Nanobody design against 4-carboxymuconolactone decarboxylase

The starting design was a 122-residue nanobody (VHH) that sat against a largely helical surface of 4-carboxymuconolactone decarboxylase. All structures and binding effects described here were predicted by computation, and none was measured.

Target sequence: MPPPKRDRWRETVDRDRRASSTLLRVTQGNSTDDRPTTRAERYEHGRAVFGAVNEAAPGAIAEALADVSPELEHQISAWAYGEMYARPHLEPRDRQLVTLGMLAALGGCEAQLDIHVGTALDVGLTPREIVEALLQSAVYCGFPRALNATAVAKEVFGRRGLLPVE

Starting nanobody: QVQLVESGGGLVQPGGSLRLSCAASGFTFDHVAMGWYRQAPGKQRELVARFLSEDNANYADSVKGRFTISGDNAKNTVYLQMNSLKPEDTAVYYCNAVEYDTKRIFRRYHYWGQGTQVTVSS

The two are predicted to dock like this:
């Protein structure tokens, strides 16, 4: 069964799924939704979801990890993006706010914070909204982690010409 | 070294159109995201359009439906088609590029053009 190339899944990231791909559909009672079911299909879908908010990052991370841990890149694309970030009920901007708070609280995630502050801007969050999310995280993760996260956001804003924050 | 060269700015009357171009060169890596920002006098620089994929872009609310970003990979060039221009669109327009390092994961390099002036006045 040819998959309708995610055209039933994603409209914003699925323009390059036309055509040459074989489509697969799995059907069972309430388990017969149109979500991809094979490892390859989940990866393809996840790459499309990831690429919708950051076109260059999926290819770059795939290339960077290819000679050390292609499976890590597979799981980022197929699972984190394709299975988690693609879920309904939260808008992309709201998902980025949750992500920023969690990364700030973990600490040691400055590289991931750099990426996700950028993604937050790209999905329509303002610098003020981003700063407020990082400030709120201090209630649970303390000043050192909030300061470290805010410093990353400041660097991203500076590179994009968005300082001062208003 | 990386260079971004904008062109296509100028003086135009309200309701008119302009097409901006940004020719890019000198990237080390093949993974580059491009977009347009603008800065009016006395205002902060703001995102105008970011090219997310061939069929998907992010636009500032103030330009949706009037501006279209596109790219030509063979020429390593990104374009901004600006229609139905308003006096509020008067600004210096900057091309921006983010180059993703595939050897040093998570490293990214930001580049700006020198800007091209767009003036919309009657």
């Amino acid at each position: 069964m040819p998959p309708p190339k995610r055209d039933r899944w994603r409209e914003t990231v699925d323009r390059d799924r036309r055509a040459s791909s074989t489509l697969l559909r799995v059907t069972q009672g309430n388990s017969t939704d149109d979500r991809p079911t094979t490892r390859a299909e989940r990866y393809e879908h996840g790459r499309a979801v990831f690429g919708a908010v950051n076109e260059a990052a999926p290819g770059a991370i795939a290339e960077a990890l290819a000679d050390v841990s292609p499976e890590l890149e597979h799981q980022i694309s197929a699972w984190a993006y394709g299975e988690m970030y693609a879920r309904p009920h939260l808008e992309p901007r709201d998902r980025q706010l949750v992500t920023l708070g969690m990364l700030a609280a973990l600490g040691g995630c400055e590289a991931q914070l750099d990426i996700h502050v950028g993604t937050a801007l790209d999905v329509g969050l303002t610098p003020r909204e981003i700063v407020e999310a990082l400030l709120q995280s201090a209630v649970y993760c303390g000043f050192p982690r909030a300061l470290n996260a805010t410093a990353v956001a400041k660097e991203v804003f500076g590179r994009r010409g968005l300082l001062p924050v208003e | 070294q990386v260079q971004l060269v904008e062109s296509g700015g100028g003086l135009v009357q309200p309701g008119g159109s302009l097409r901006l171009s940004c020719a890019a060169s000198g990237f080390t890596f093949d993974h580059v995201a491009m977009g347009w920002y603008r800065q009016a006098p006395g205002k902060q620089r703001e995102l105008v359009a970011r090219f997310l994929s061939e069929d998907n872009a992010n636009y500032a609310d103030s330009v949706k439906g009037r501006f279209t970003i596109s790219g030509d990979n063979a020429k390593n060039t990104v374009y901004l088609q600006m229609n139905s221009l308003k006096p509020e669109d008067t600004a210096v327009y900057y091309c921006n590029a983010v180059e993703y390092d595939t050897k040093r994961i998570f490293r990214r390099y930001h580049y700006w053009g020198q800007g091209t002036q767009v003036t919309v006045s009657s």

Residues were numbered sequentially along each chain, not by an antibody scheme. In CDR1, His31 hydrogen-bonded to target Ala60 and Glu63. CDR2 lay along target Ala52 to Glu55, and its Arg50 formed a salt bridge with target Asp122. CDR3 covered small and hydrophobic target residues, including Ala56, Ala64, Leu65 and Ile115, while the framework met the target's C-terminal stretch from Arg159 onward. This design was the first baseline, the running best against which each variant was compared. All mutations were in the nanobody.

1. Arg50→Lys and Ala57→Ile, both in CDR2, gave a predicted gain. Like the arginine, Lys50 formed a salt bridge with target Asp122 and sat near the like charge of target Arg160. Position 57 had no stable contact before or after. The pose shifted and binder Ser53 came against target Ala52, but the contacts offered no clear explanation. This variant became the baseline.

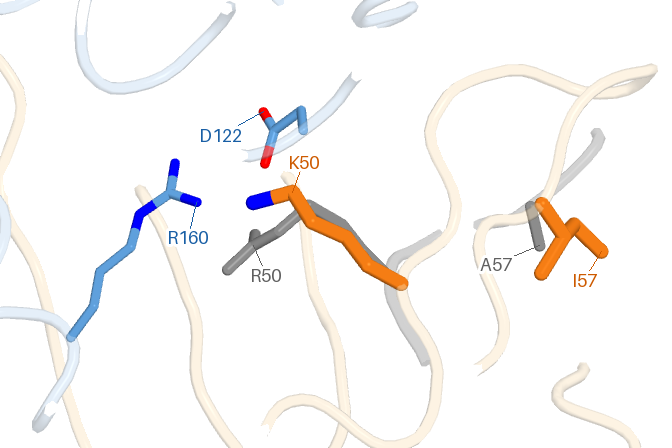
Arg50→Lys and Ala57→Ile with target Asp122 and Arg160, showing old side chains in gray, new ones in orange and target residues in blue. Each close-up shows one of several predicted models, with close polar atoms joined by dashes; the description keeps to bonds found in a majority of the models.

2. Asp55→Thr in CDR2 with Arg108→Tyr in CDR3 was expected to enhance affinity. Arg108 had paired with target Asp114 at the cost of lying near the positive target Arg159. In a shifted pose, neutral Tyr108 hydrogen-bonded to both and stayed against target Ile115, plausibly relieving repulsion. Thr55 also made a hydrogen bond to target Ser20, whereas the aspartate had only grazed the target, so either mutation may have helped. Both were kept.

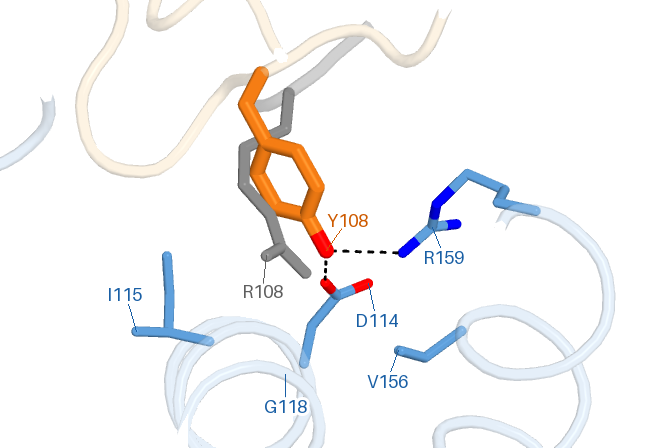
Arg108→Tyr with target Asp114, Ile115 and Arg159.

3. Ala33→Ile in CDR1 produced a large predicted loss. The alanine had lightly touched target Ala56. The variant could not be placed reliably, leaving no new contacts to explain why this baseline took the larger side chain poorly. It was set aside.

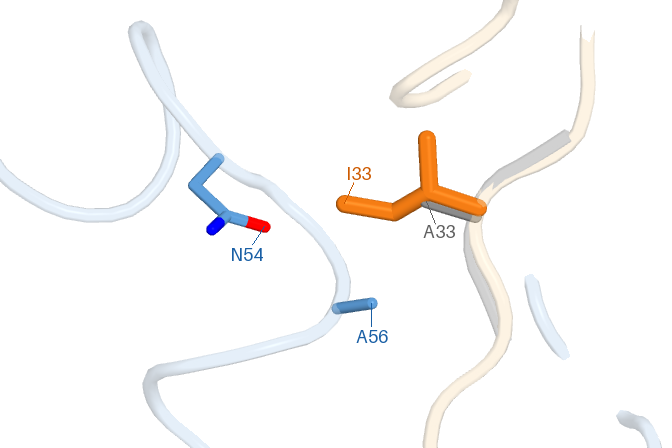
Ala33→Ile laid onto the earlier design's pose, with target Asn54 and Ala56.

4. Asp30→Tyr in CDR1 and Asp101→Pro in CDR3 were expected to reduce affinity sharply. Asp30 had sat near the like charge of target Glu63, and Asp101 had brushed target Ala60 and Ala64. No dependable pose emerged. Proline restricts the backbone and may have distorted CDR3, but the two effects could not be separated. Neither mutation was kept.

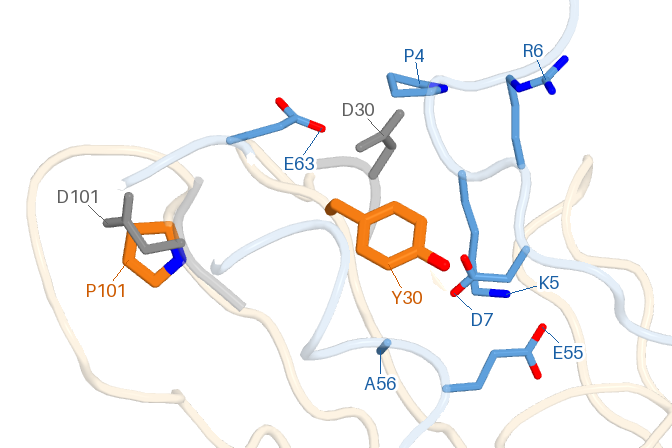
Asp30→Tyr and Asp101→Pro laid onto the earlier design's pose, with target Lys5, Ala56 and Glu63.

5. Val98→Glu in CDR3 brought a predicted gain. The valine had made no lasting contact, whereas the longer, negative glutamate formed a salt bridge with target Arg160. That pairing apparently outweighed the nearby like charge of target Asp122. Binder Asn56 also moved its hydrogen bond from the backbone of target Ala52 to that of Val53. Glu98 joined the baseline.

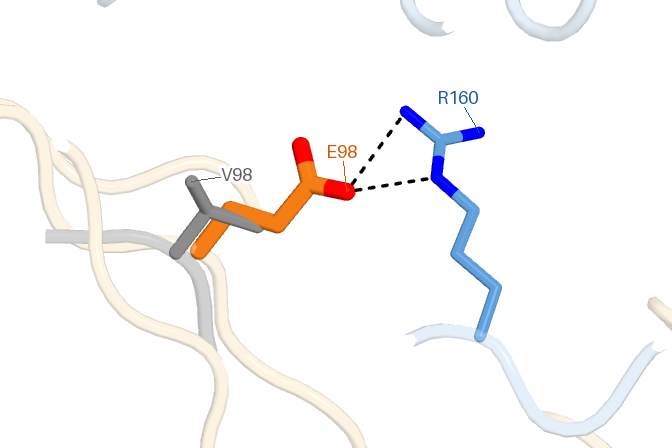
Val98→Glu with target Arg160.

6. Ala33→Ile, now paired with Asn56→Leu in CDR2, was expected to enhance affinity. In a shifted pose, Ile33 rested against target Asn54 and Ala56, which the alanine had scarcely reached. Leu56 replaced a hydrogen bond to the backbone of target Val53 with packing against that hydrophobic residue. Since Ile33 alone had given a large predicted loss in variant 3, its effect seemed to depend on context, perhaps on Leu56 or Glu98. Both mutations were carried forward.

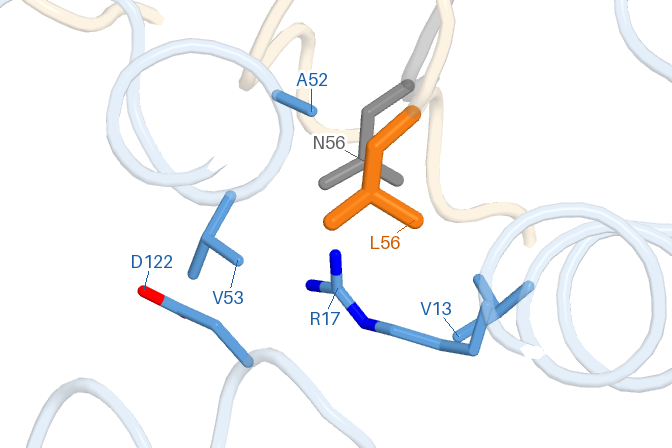
Asn56→Leu with the old binder laid onto the new pose, beside target Ala52, Val53 and Asp122.

7. Leu52→Arg in CDR2 led to a predicted loss. The arginine kept the main-chain hydrogen bond with target Glu55 and added bonds to the backbone of target Ala52 and Val53. However, the leucine's packing against target Asp122 disappeared, the pose moved, and binder Ser53 lost its hold on target Ala52. The new bonds apparently did not make up for the disturbed fit, and Leu52 stayed.

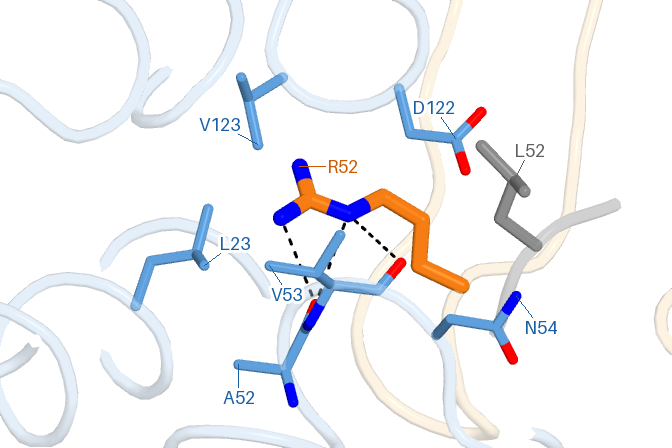
Leu52→Arg with target Ala52, Val53 and Asp122.

8. For Ser53→Leu in CDR2, the prediction was a large loss. The serine had hydrogen-bonded to the backbone of target Ala52. Leucine touched target Gly51, Ala52 and Glu55 but lacked that bond, and in the altered pose binder Leu56 left target Val53. A small polar side chain probably fitted better so close to the target's main chain. The baseline was unchanged.

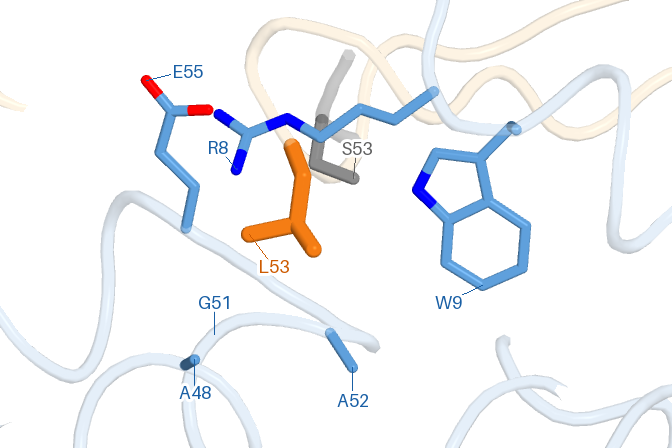
Ser53→Leu with target Gly51, Ala52 and Glu55.

9. Tyr100→Phe and His110→Asp, both in CDR3, were expected to reduce affinity greatly. Tyr100 had hydrogen-bonded to target Asn54 while covering target Ala56 and Ala57, and His110 had lain against target Arg159 and Arg160. Phenylalanine removed a hydroxyl, and aspartate exchanged a ring for a short acidic side chain. Although that charge might have seemed suited to the arginines, the variant had no reliable pose and the cause remained unclear. It was dropped.

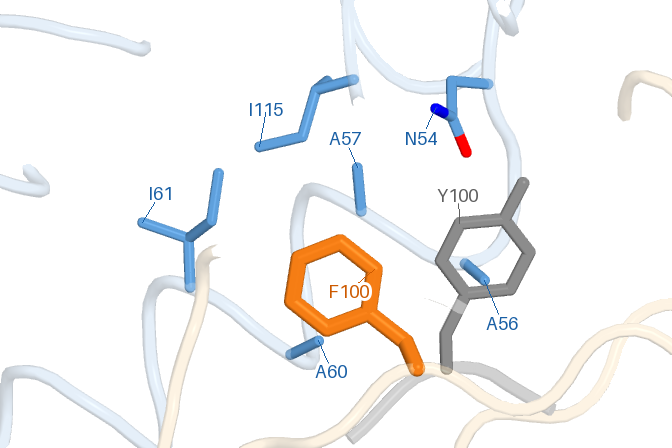
Tyr100→Phe with target Asn54, Ala56 and Ala57.

10. Phe51→His in CDR2 with Tyr100→Arg in CDR3 left predicted affinity about the same. His51 largely gave up the phenylalanine's contact with target Glu55. Arg100 still covered target Ala56 and Ala57 and reached target Ala60, but lost the hydrogen bond to target Asn54. As the pose shifted, binder Glu98 bonded to that asparagine instead, possibly compensating. The baseline was retained.

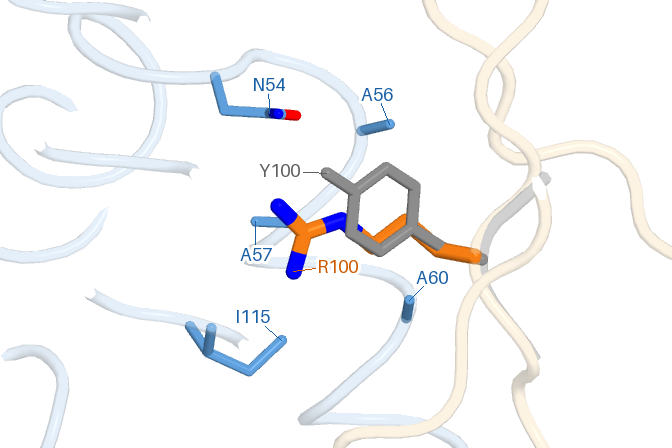
Tyr100→Arg with target Asn54, Ala56, Ala57 and Ala60.

11. Leu52→Gly and Asn58→Lys in CDR2 gave a large predicted loss. Their hydrogen bonds to the target backbone survived, but position 52 no longer pressed against target Asp122, nor position 58 against target Trp9. The pose changed, and binder Ser53 came away from target Ala52. Lost packing and the flexibility of glycine were plausible causes. Neither mutation was adopted.

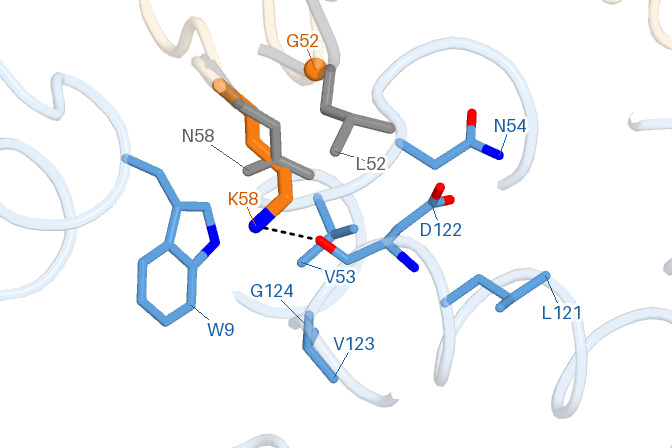
Asn58→Lys and Leu52→Gly with target Trp9, Val53 and Asp122.

12. Thr55→His and the reversion Ile57→Ala, both in CDR2, were expected to reduce affinity substantially. Position 55 made only glancing contacts in either form and position 57 no steady ones, so direct contacts did not explain the result. The effect may have been indirect, since the shifted pose separated binder Phe51 from target Glu55 and binder Ser53 from target Ala52. The baseline stood.

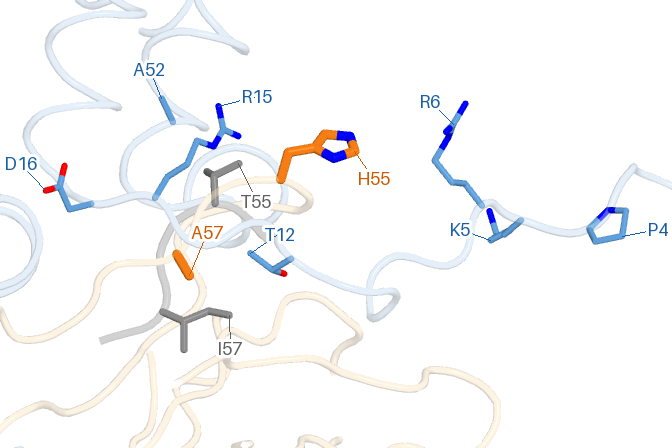
Thr55→His and Ile57→Ala with target Arg15 and Ala52.

13. Val32→Ile in CDR1 and Ile57→Met in CDR2 made no appreciable difference to predicted binding. Position 32 still skimmed target Ala56 and position 57 still had no steady partner, although the pose moved and binder Lys50 packed against target Asp122. Conservative hydrophobic exchanges appeared to be tolerated at these peripheral sites, but they were not carried forward.

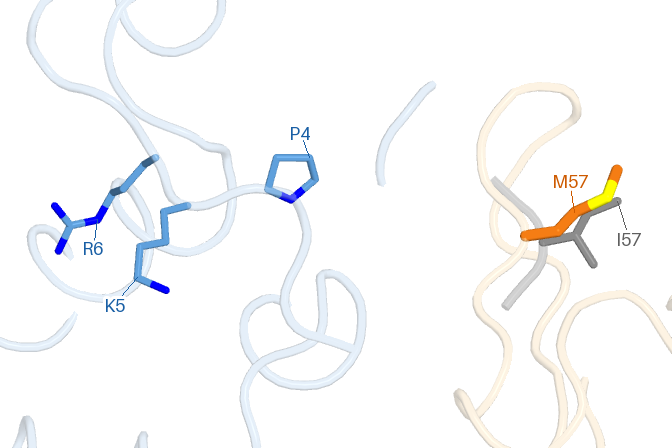
Ile57→Met with target Pro4, Lys5 and Arg6.

14. Tyr100→Asn with Tyr108→Gln in CDR3 resulted in a large predicted loss. Asn100 touched target Ala60, giving up the tyrosine's contacts with target Asn54, Ala56 and Ala57. Gln108 lost the hydrogen bonds to target Asp114 and Arg159 and the packing against target Ile115. Binder His31 also lost packing as the pose shifted. The amides probably lacked the reach and broad surface of the rings, and both tyrosines stayed.

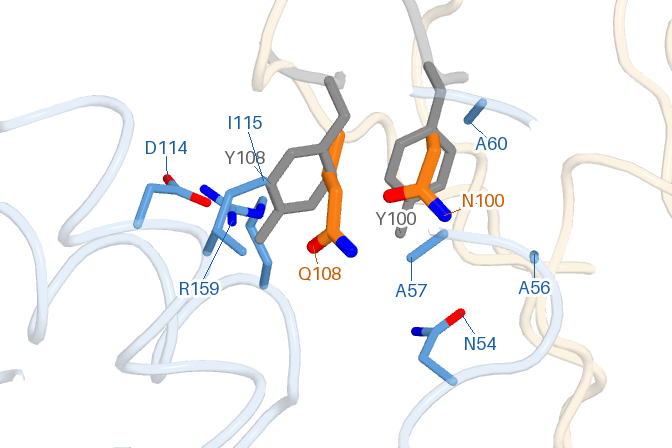
Tyr100→Asn and Tyr108→Gln with target Asn54, Ala60, Asp114 and Arg159.

15. Leu52→Asp in CDR2 was expected to reduce affinity severely. The leucine had lain against target Asp122 and shared a main-chain hydrogen bond with target Glu55. A further negative charge among these acids was likely unfavorable, although there was no trustworthy pose to confirm it. The variant was discarded.

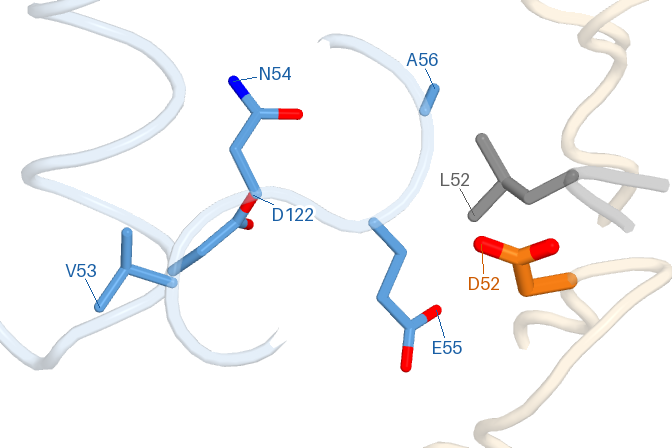
Leu52→Asp with target Glu55 and Asp122.

16. Phe51→His and Leu56→His in CDR2 yielded a predicted gain. Leu56 had packed only against target Val53. In a shifted pose, His56 fitted against target Leu23, Val53 and Asp122 and hydrogen-bonded to the backbones of the last two, its ring offering both a flat surface and polar nitrogens. His51 made little contact and had been part of the neutral variant 10, so His56 was the likelier contributor, though it was not tested alone. Both entered the baseline.

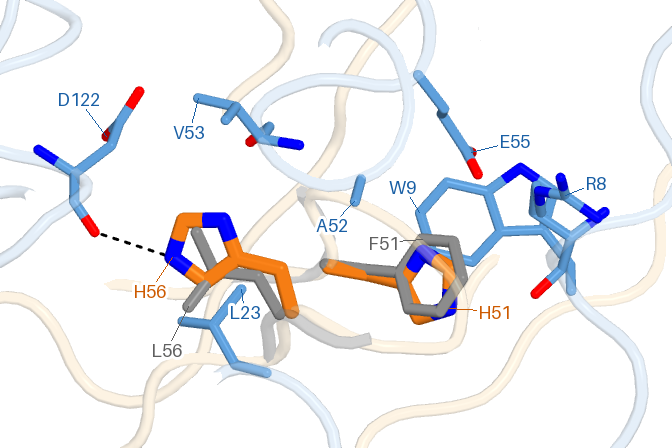
Leu56→His and Phe51→His with the old binder laid onto the new pose, beside target Leu23, Val53, Glu55 and Asp122.

17. With Ile105→Thr and Tyr108→Glu in CDR3 came a predicted loss. The smaller Thr105 lost the hydrophobic contacts with target Ala64 and Leu65. Glu108 formed a salt bridge with target Arg159, but it sat near the negative target Asp114 and no longer covered target Ile115. Either lost packing or repulsion could have been responsible. Neither mutation was kept.

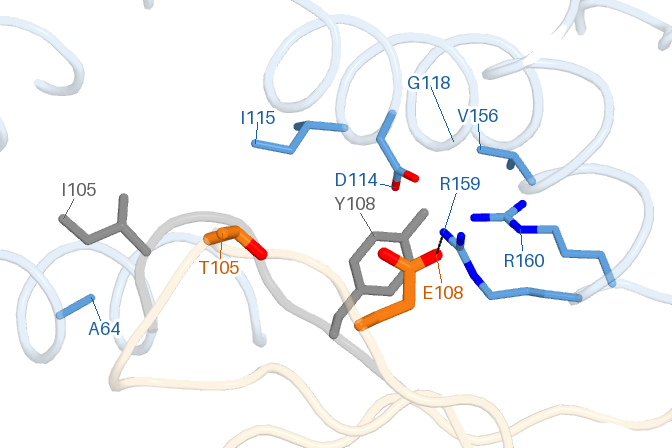
Tyr108→Glu and Ile105→Thr with target Ala64, Asp114, Ile115 and Arg159.

18. Leu52→Ala in CDR2 caused a large predicted loss. The main-chain hydrogen bond with target Glu55 remained, but alanine did not reach target Asp122, and binder His56 lost its bond to the backbone of target Val53. This suggested that the leucine's bulk both filled the interface and supported the surrounding loop. Leu52 was retained.

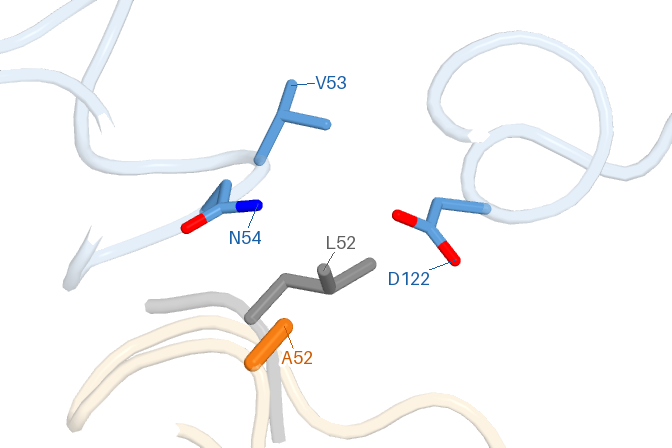
Leu52→Ala with target Val53, Asn54 and Asp122.

The best design overall was variant 16, with a confidently modelled interface and a large predicted gain over the start. It carried Ala33→Ile, Arg50→Lys, Phe51→His, Asp55→Thr, Asn56→His (by way of leucine), Ala57→Ile, Val98→Glu and Arg108→Tyr. Its model also showed contacts with the target's N-terminal loop, including a salt bridge between binder Glu54 and target Arg10.

Final nanobody: QVQLVESGGGLVQPGGSLRLSCAASGFTFDHVIMGWYRQAPGKQRELVAKHLSETHINYADSVKGRFTISGDNAKNTVYLQMNSLKPEDTAVYYCNAEEYDTKRIFRYYHYWGQGTQVTVSS

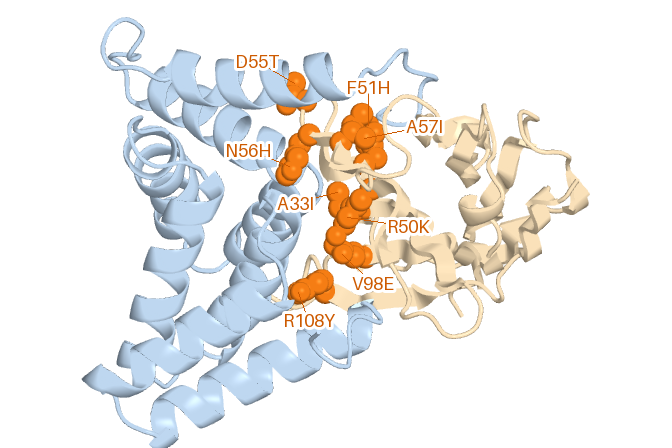
The final complex, with the target in pale blue, the binder in pale orange and side chains that differ from the start as orange spheres.

For this target, the predictions favored a CDR2 fitted closely between target Ala52 to Glu55 and target Asp122. The clearest preferences, each supported by single mutations, were hydrophobic bulk at Leu52, a small hydrogen-bonding side chain at Ser53 and, in CDR3, an acid at position 98 facing target Arg160. Paired mutations pointed less directly to rings that both packed and hydrogen-bonded: His56 at target Val53 and Asp122, and Tyr108 between the opposite charges of target Asp114 and Arg159. The favored design also covered the target's alanine-rich surface with Ile33, Ile105 and a large residue at position 100, although Ile33 depended on context.

The predictions disfavored shrinking or charging position 52 and placing a bulky hydrophobic residue at 53. More tentatively, they disfavored either charge at 108 and shorter polar side chains in place of CDR3's large packing residues. Variants that broke the bond between binder Ser53 and the target backbone were consistently expected to reduce affinity, even when they added contacts elsewhere.